User: How can a small helical binder suit a surface where exposed hydrophobic side chains lie beside glutamates and polar backbone groups? The target is the serine/threonine-protein kinase BtrW from Syntrophorhabdus.

Target sequence: MKIISTTVLPAKLEHLPTFIEAVTAAATHGGVDQKRLFNIELAMEEVLTNIMHYAYEGAEGDIRVVCRSDSQQWFTIEIIDNGKAFDMTAVPTPDLTGTLSERKIGGLGIHFVKTLTDNVLYRREGNRNILEMKISLVFSAVQ

Starting minibinder: MSYWERKARARRALARVALYTMYDHAKELAKEYPEVREALDQLSAMVDEVERRFGDGELDDEMADRIFRFYLRYRRLLRALDAR

In silico complex, binder last:
């Protein structure tokens, strides 16, 4: 997998547009089609705002975003912080067939990520949270 | 059912959940924050359209796209309110 971009900035909302612009540019160069760029933007918005709000709890800290592509099968986004351990993938999946009015808006973030990407994995390595999202480059472009 | 068909259906189902979640959330928030009223009106119109066109059935991709674009704008509105 070839590195397409690396962006490191403080975990502040003012930097959110810069992270998203870097990731969507990397996704285009890495082979992700235009129809799926918005899915990436929405997933990144949810992940980054969660980290910016939760990981450092007012303390200073950075977010590192690394985009990679093999130009054949996978485009990957790896999001790294040094905040407190938090696995957003472990949040319970809502019952999408159940009562819609019972869902709180803040509980939807991981479900967007899981639905809008092809895979998401969390790991904790020492003092680092690492979230990896994968987007298949092998897909049916004809829908 | 193919992988892509399952993902598309899941996406459409999630859009419906997101729409009603935003609608319920905006109804409560507009009581305290008049800035949310315009968003609530737009959500109400979108709920009415979904019910008219699809009933309890599956949304199409165009409607799901519209809902997700609105969701992004709504989350950004909420962050702007929180920053005050």
């Amino acid at each position: 997998m070839k590195i397409i971009s690396t962006t490191v900035l403080p975990a502040k909302l003012e930097h959110l547009p810069t992270f998203i612009e870097a990731v969507t540019a990397a996704a285009t160069h890495g082979g992700v089609d235009q129809k799926r760029l918005f899915n990436i933007e929405l997933a990144m918005e949810e992940v980054l705002t969660n980290i910016m709000h939760y990981a450092y709890e007012g303390a200073e800290g950075d977010i590192r975003v690394v985009c990679r592509s093999d130009s054949q099968q996978w485009f990957t986004i790896e999001i790294i912080d040094n905040g407190k351990a938090f696995d957003m993938t472990a949040v319970p999946t809502p019952d999408l067939t159940g009562t819609l009015s019972e869902r709180k808006i803040g509980g939807l973030g991981i479900h967007f990520v899981k639905t809008l990407t092809d895979n998401v994995l969390y790991r904790r390595e020492g003092n680092r949270n690492i979230l990896e999202m994968k987007i298949s480059l092998v897909f049916s472009a004809v829908q | 059912m193919s992988y892509w068909e399952r993902k598309a259906r899941a996406r459409r189902a999630l859009a419906r959940v997101a729409l009603y979640t935003m609608y319920d959330h905006a109804k409560e928030l507009a009581k305290e924050y008049p800035e949310v009223r315009e968003a609530l009106d737009q959500l109400s119109a979108m709920v009415d359209e979904v019910e008219r066109r699809f009933g309890d059935g599956e949304l199409d991709d165009e409607m799901a796209d519209r809902i997700f674009r609105f969701y992004l704008r709504y989350r950004r509105l909420l962050r702007a309110l929180d920053a005050r």

Expert: It has to cover greasy patches while giving partners to the polar groups it shields from water. This binder meets the target with its first and third helices. All structures and outcomes here are computed from predicted complexes, not measured. Each trial edits the binder and is compared with the working design, the best so far.

User: What happens with His25Tyr and Phe68Gly?

Expert: The pair ranks far worse and is dropped. Binder position 25, in helix 1, still meets target Ile105. In helix 3, glycine removes the ring that lay against target Phe38, Leu42 and Phe112. Uncovering that hydrophobic patch is the likelier cause, though the edits are not separated.

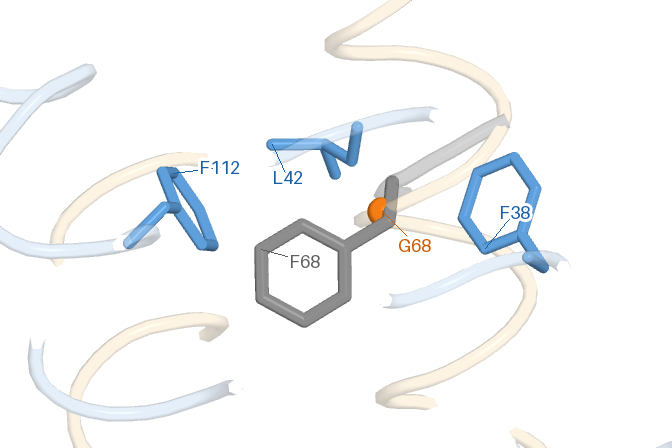
Phe68Gly beside target Phe38, Leu42 and Phe112, with the old side chain gray, the new one orange and target residues blue. The close-ups each come from a single predicted structure, whose polar contacts are dashed; the discussion ignores those that don't recur across predictions.

User: And Trp4Arg?

Expert: The predicted effect is positive, so it enters the working design. Near the start of helix 1, tryptophan rested against target Ser136 and Phe139, whereas arginine only grazes Phe139. Elsewhere, target Leu100 exchanges binder Val17 and Tyr20 for Tyr33 and Asp82, the latter hydrogen bonding to its backbone. That rearrangement may matter, since the local contacts do not explain the gain.

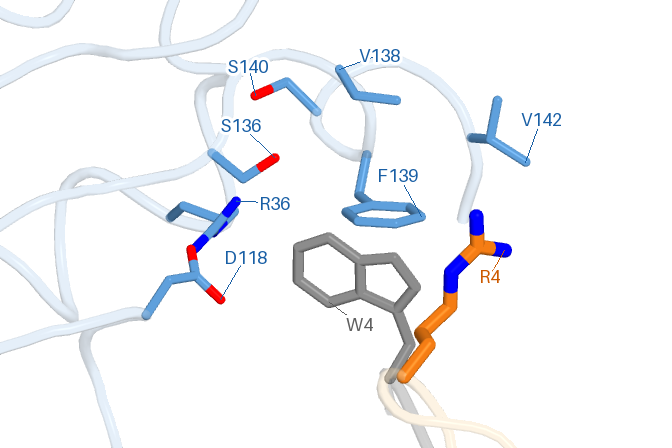
Trp4Arg near target Ser136 and Phe139.

User: What about Thr21Ala, Asp65Glu, Phe68Leu and Arg79Met together?

Expert: They score above the working design, and all four are carried forward. Binder Ala21 largely withdraws from target Ile105 and Leu108, Glu65 just reaches target Phe38, and Leu68 keeps phenylalanine's hydrophobic partners. Met79, late in helix 3, gives up a salt bridge to target Glu45 and lies against target Leu16 and Thr49. Binder Tyr71 and Arg75 also gain hydrogen bonds. No single edit can take the credit.

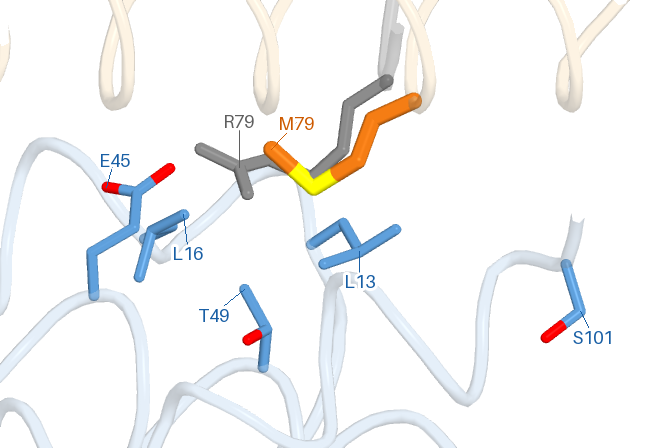
Arg79Met with target Leu13, Leu16, Glu45 and Thr49.

User: How do Tyr3Asn, Arg11His, Ala26Leu and Leu68Tyr fare?

Expert: The calculation strongly disfavors them. Binder Asn3 loses tyrosine's hydrogen bond to target Asp118, His11 bonds to target Thr115 instead of Asn39, and position 26 stays off the interface. Tyr68 brings a hydroxyl into the hydrophobic patch, bonding to the backbone of target Leu42. The binder shifts, perhaps to accommodate it, but any of the edits could contribute.

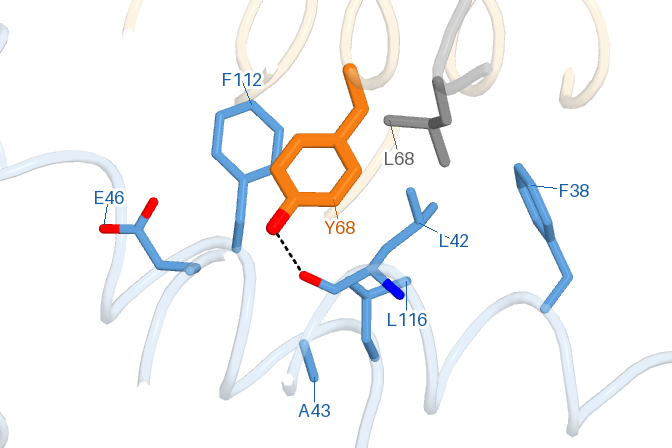
Leu68Tyr among target Phe38, Leu42, Phe112 and Leu116.

User: What comes of Lys7Phe, Arg11His, His25Phe and Arg69Ile?

Expert: This set ranks far worse, and the prediction cannot place the binder reliably, so its new contacts are unknown. Previously, binder Lys7 hydrogen bonded to the backbone of target Lys114, Thr115 and Thr117, while the other three met target Asn39, Ile105 and Phe38. A phenyl ring cannot replace lysine's bonds, which is one plausible cause.

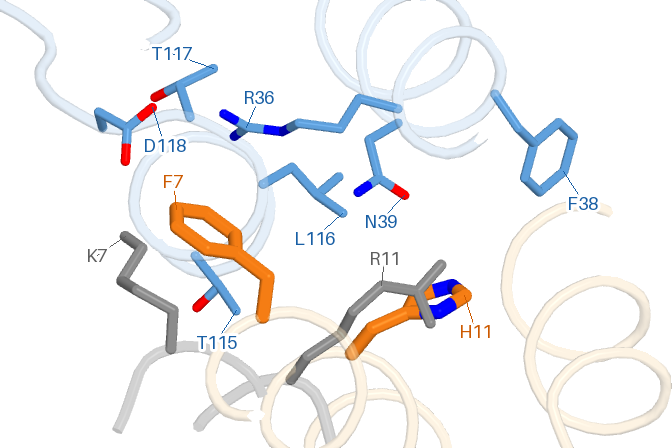
Lys7Phe and Arg11His with target Asn39, Thr115, Leu116 and Thr117.

User: And Ala18Val with Glu28Gln?

Expert: The predicted effect is negative. In helix 1, valine reaches target Phe112, which alanine only skimmed, and position 28 has no stable contact either way. However, binder Leu68 loses that same Phe112, and Tyr71 loses its bond to the backbone of target Ile105. The extra bulk may displace better contacts.

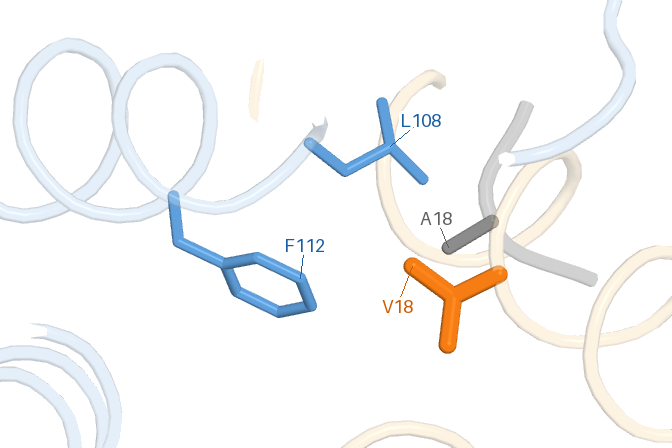
Ala18Val next to target Leu108 and Phe112.

User: What does Arg75Gly do?

Expert: It ranks about the same, so arginine stays. This helix 3 residue formed a salt bridge with target Glu46, hydrogen bonded to Thr49 and touched Ile105. Glycine loses all of that, suggesting these interactions bring little net benefit, perhaps because water competes well for the polar groups.

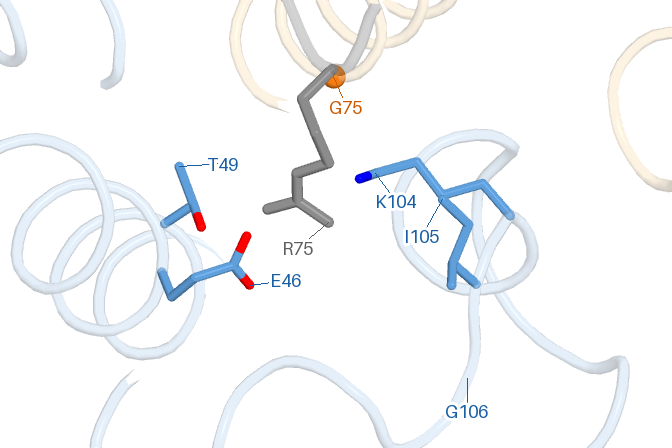
Arg75Gly with target Glu46, Thr49, Lys104 and Ile105.

User: How about Ala21Thr and His25Asn?

Expert: The computed effect is neutral, and neither is kept. Binder Thr21 regains contact with target Leu108, while Asn25 stays against target Ile105 and adds a hydrogen bond to the backbone of Leu100. Extra contacts here bring no evident advantage.

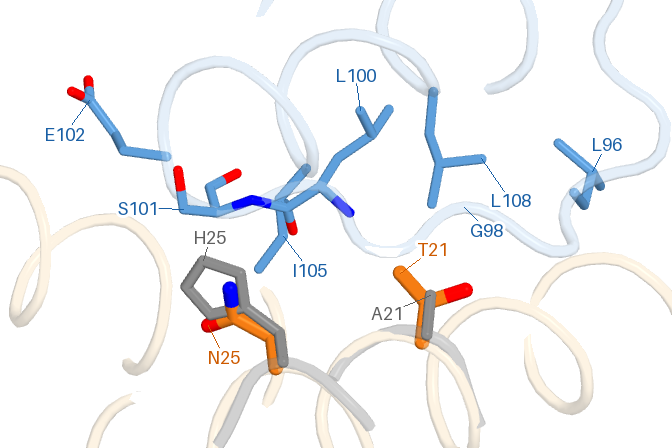
His25Asn and Ala21Thr near target Leu100, Ile105 and Leu108.

User: And Arg75Leu?

Expert: It scores level with the working design and is set aside. Leucine only brushes target Leu42, Glu45, Glu46 and Ile105, and cannot form arginine's salt bridge. As with glycine, that bridge appears dispensable.

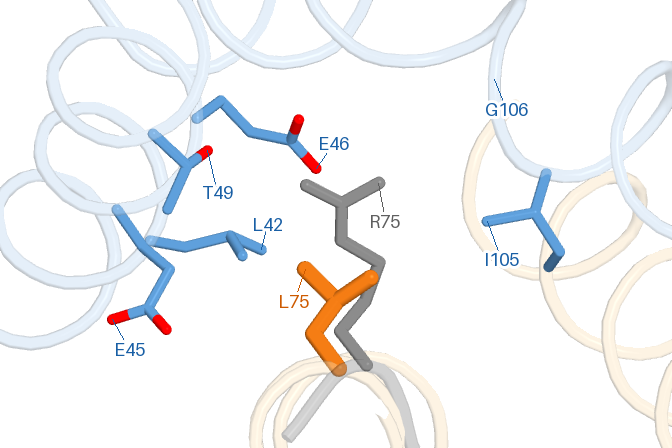
Arg75Leu beside target Leu42, Glu45, Glu46 and Ile105.

User: What about Arg69Leu with Arg75Ile?

Expert: This pair is computed to be highly unfavorable. Binder Leu69 still meets target Phe38, but Ile75 loses the bonds to target Glu46 and Thr49. Binder Tyr71 also slips off target Leu42. Removing two positive charges near an acidic surface may be too much, or isoleucine's branched side chain may suit the helix poorly. The trial cannot distinguish these.

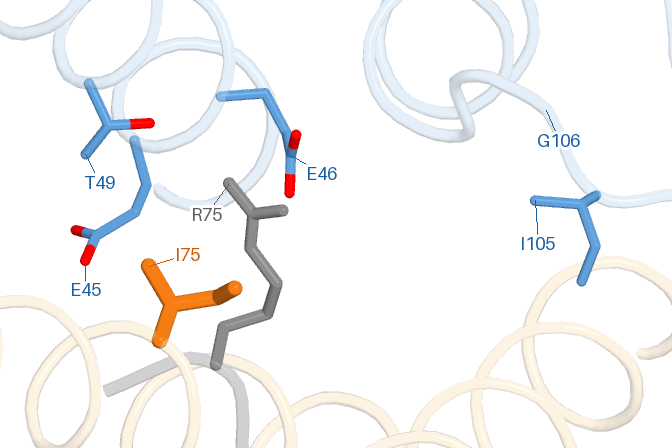
Arg75Ile with target Glu45, Glu46 and Thr49.

User: What follows from His25Ser and Arg75Lys?

Expert: The calculation favors them, and both join the working design. Binder Ser25 contacts target Lys104, where histidine met Ile105. Lys75 keeps the salt bridge to target Glu46 and lies along Glu45 and Thr49, though the hydrogen bond to Thr49 goes. Flexible lysine may fit this acidic stretch better, but the smaller serine could equally be responsible.

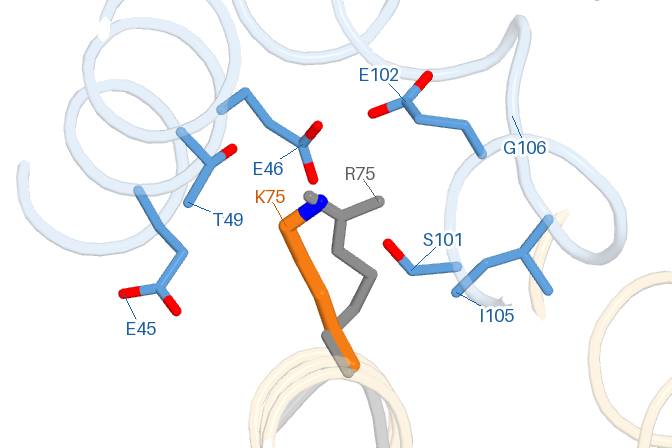
Arg75Lys near target Glu45, Glu46, Thr49 and Ile105.

User: And Leu68Asn?

Expert: It scores far below the working design. Leucine covered target Phe38, Leu42 and Phe112, whereas asparagine retains only Leu42, and binder Lys7 and Arg11 lose hydrogen bonding too. Leucine and asparagine are similar in size, so the likely problem is a polar amide in a greasy site.

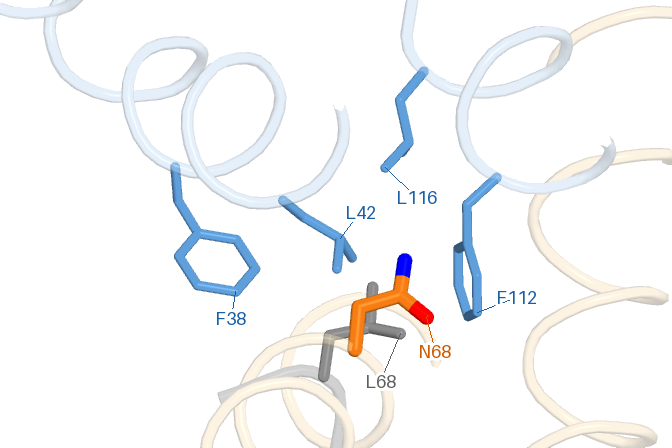
Leu68Asn among target Phe38, Leu42 and Phe112.

User: How do Val17Glu and Tyr74Ile compare?

Expert: The ranking is essentially unchanged, and they are not retained. Binder Glu17 lies closer against target Leu108 than valine did, while Ile74 mostly loses tyrosine's contact with target Ile105. Either both positions are tolerant or the effects cancel.

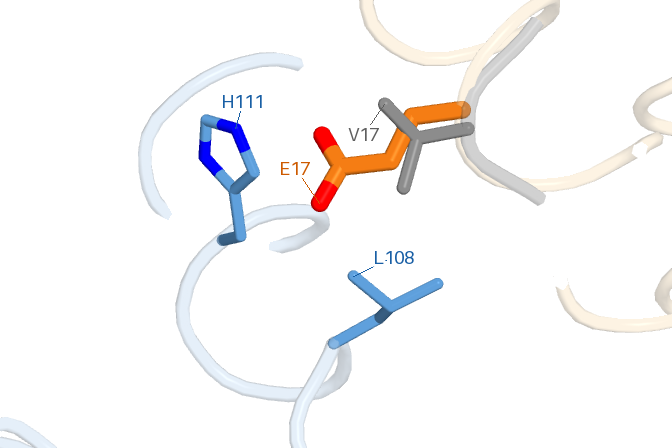
Val17Glu beside target Leu108 and His111.

User: What about Leu14Val, Ala21Asp, Arg76His and Asp82Gln?

Expert: Their predicted effect is strongly negative. In helix 1, the shorter Val14 no longer reaches target Thr115, and Asp21 puts a charge near target Leu108. In helix 3, His76 replaces salt bridges to target Glu41 and Glu45 with a hydrogen bond to Glu45, while Gln82 lets go of target Thr99 and Leu100. Each could plausibly hurt.

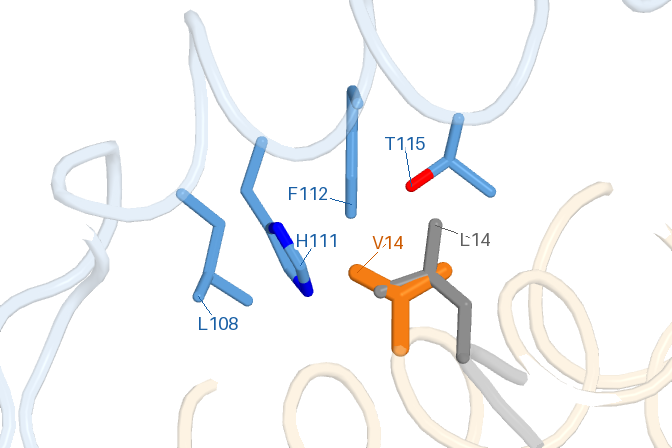
Leu14Val with target His111, Phe112 and Thr115.

User: What does Lys7Tyr do?

Expert: It ranks far worse. Tyrosine finds target Arg36, Leu116 and Phe139 and hydrogen bonds to Asn39, but abandons the backbone of Lys114, Thr115 and Thr117. A target helix ends there, and its free carbonyl oxygens probably suit lysine's ammonium group in a way the new contacts cannot replace.

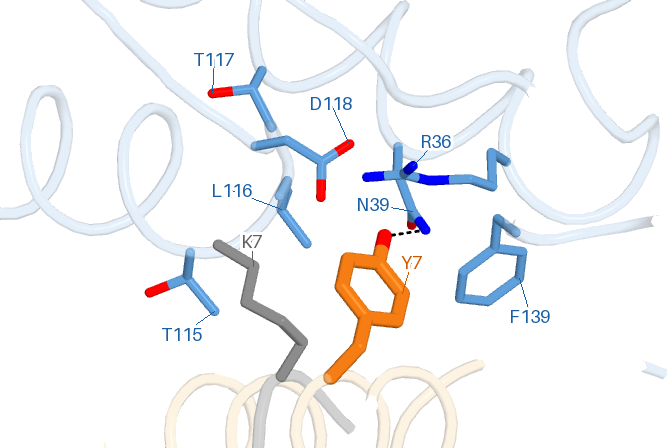
Lys7Tyr near target Arg36, Asn39, Leu116 and Phe139.

User: And Tyr3Lys?

Expert: This edit is computed to be unfavorable. Tyrosine both leaned against target Asp118 and hydrogen bonded to it. Lysine bonds to that residue's backbone, without the salt bridge one might expect. Binder Lys7 also loses its bond to target Thr115, which may account for part of the cost.

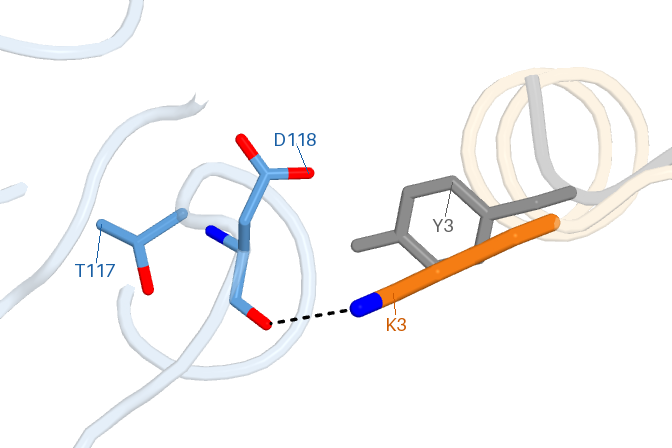
Tyr3Lys next to target Thr117 and Asp118.

User: How does Lys7His fare?

Expert: It is heavily disfavored by the calculation. Of lysine's backbone partners, histidine keeps only target Thr115. Being shorter and mostly uncharged, it probably cannot serve the whole carbonyl cluster.

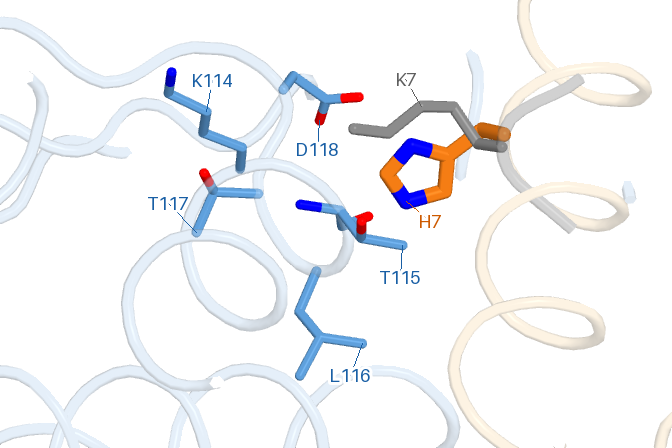
Lys7His with target Lys114, Thr115 and Thr117.

User: Which design is best overall?

Expert: The one carrying Trp4Arg, Thr21Ala, His25Ser, Asp65Glu, Phe68Leu, Arg75Lys and Arg79Met ranks far better than the start, with a confidently predicted interface.

Its sequence: MSYRERKARARRALARVALYAMYDSAKELAKEYPEVREALDQLSAMVDEVERRFGDGELDDEMAERILRFYLRYKRLLMALDAR

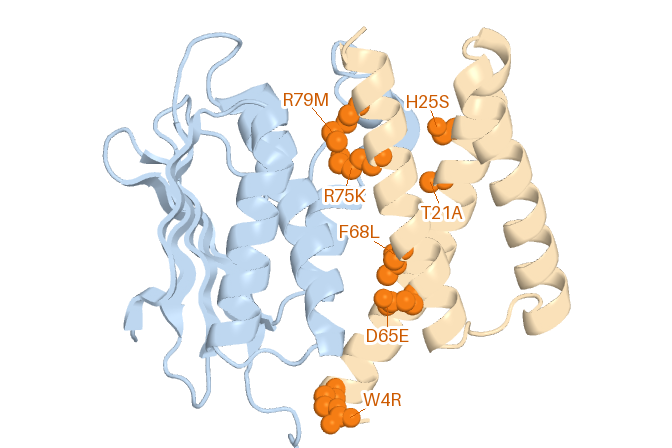
The whole final complex, with the target pale blue, the binder pale orange and side chains that differ from the start as orange spheres.

User: So what does this target want from a binder?

Expert: The predictions most clearly favor lysine at binder position 7, for the target backbone around Thr115, and a hydrophobic residue such as leucine at 68, for target Phe38, Leu42 and Phe112. They also prefer tyrosine to lysine at 3. Binder Leu14, Tyr71 and Leu72 extend the hydrophobic cover, Arg76 pairs with target Glu41 and Glu45, and Asp82 meets target Leu100, though none is tested alone. Binder position 75 is more forgiving: the best design has lysine, but glycine and leucine each match arginine.

The predictions argue against aromatic residues at 7 and asparagine at 68. Less certainly, since the edits come in groups, they disfavor glycine or tyrosine at 68, extra bulk at 18, and removing the positive charges at 69 and 75 together.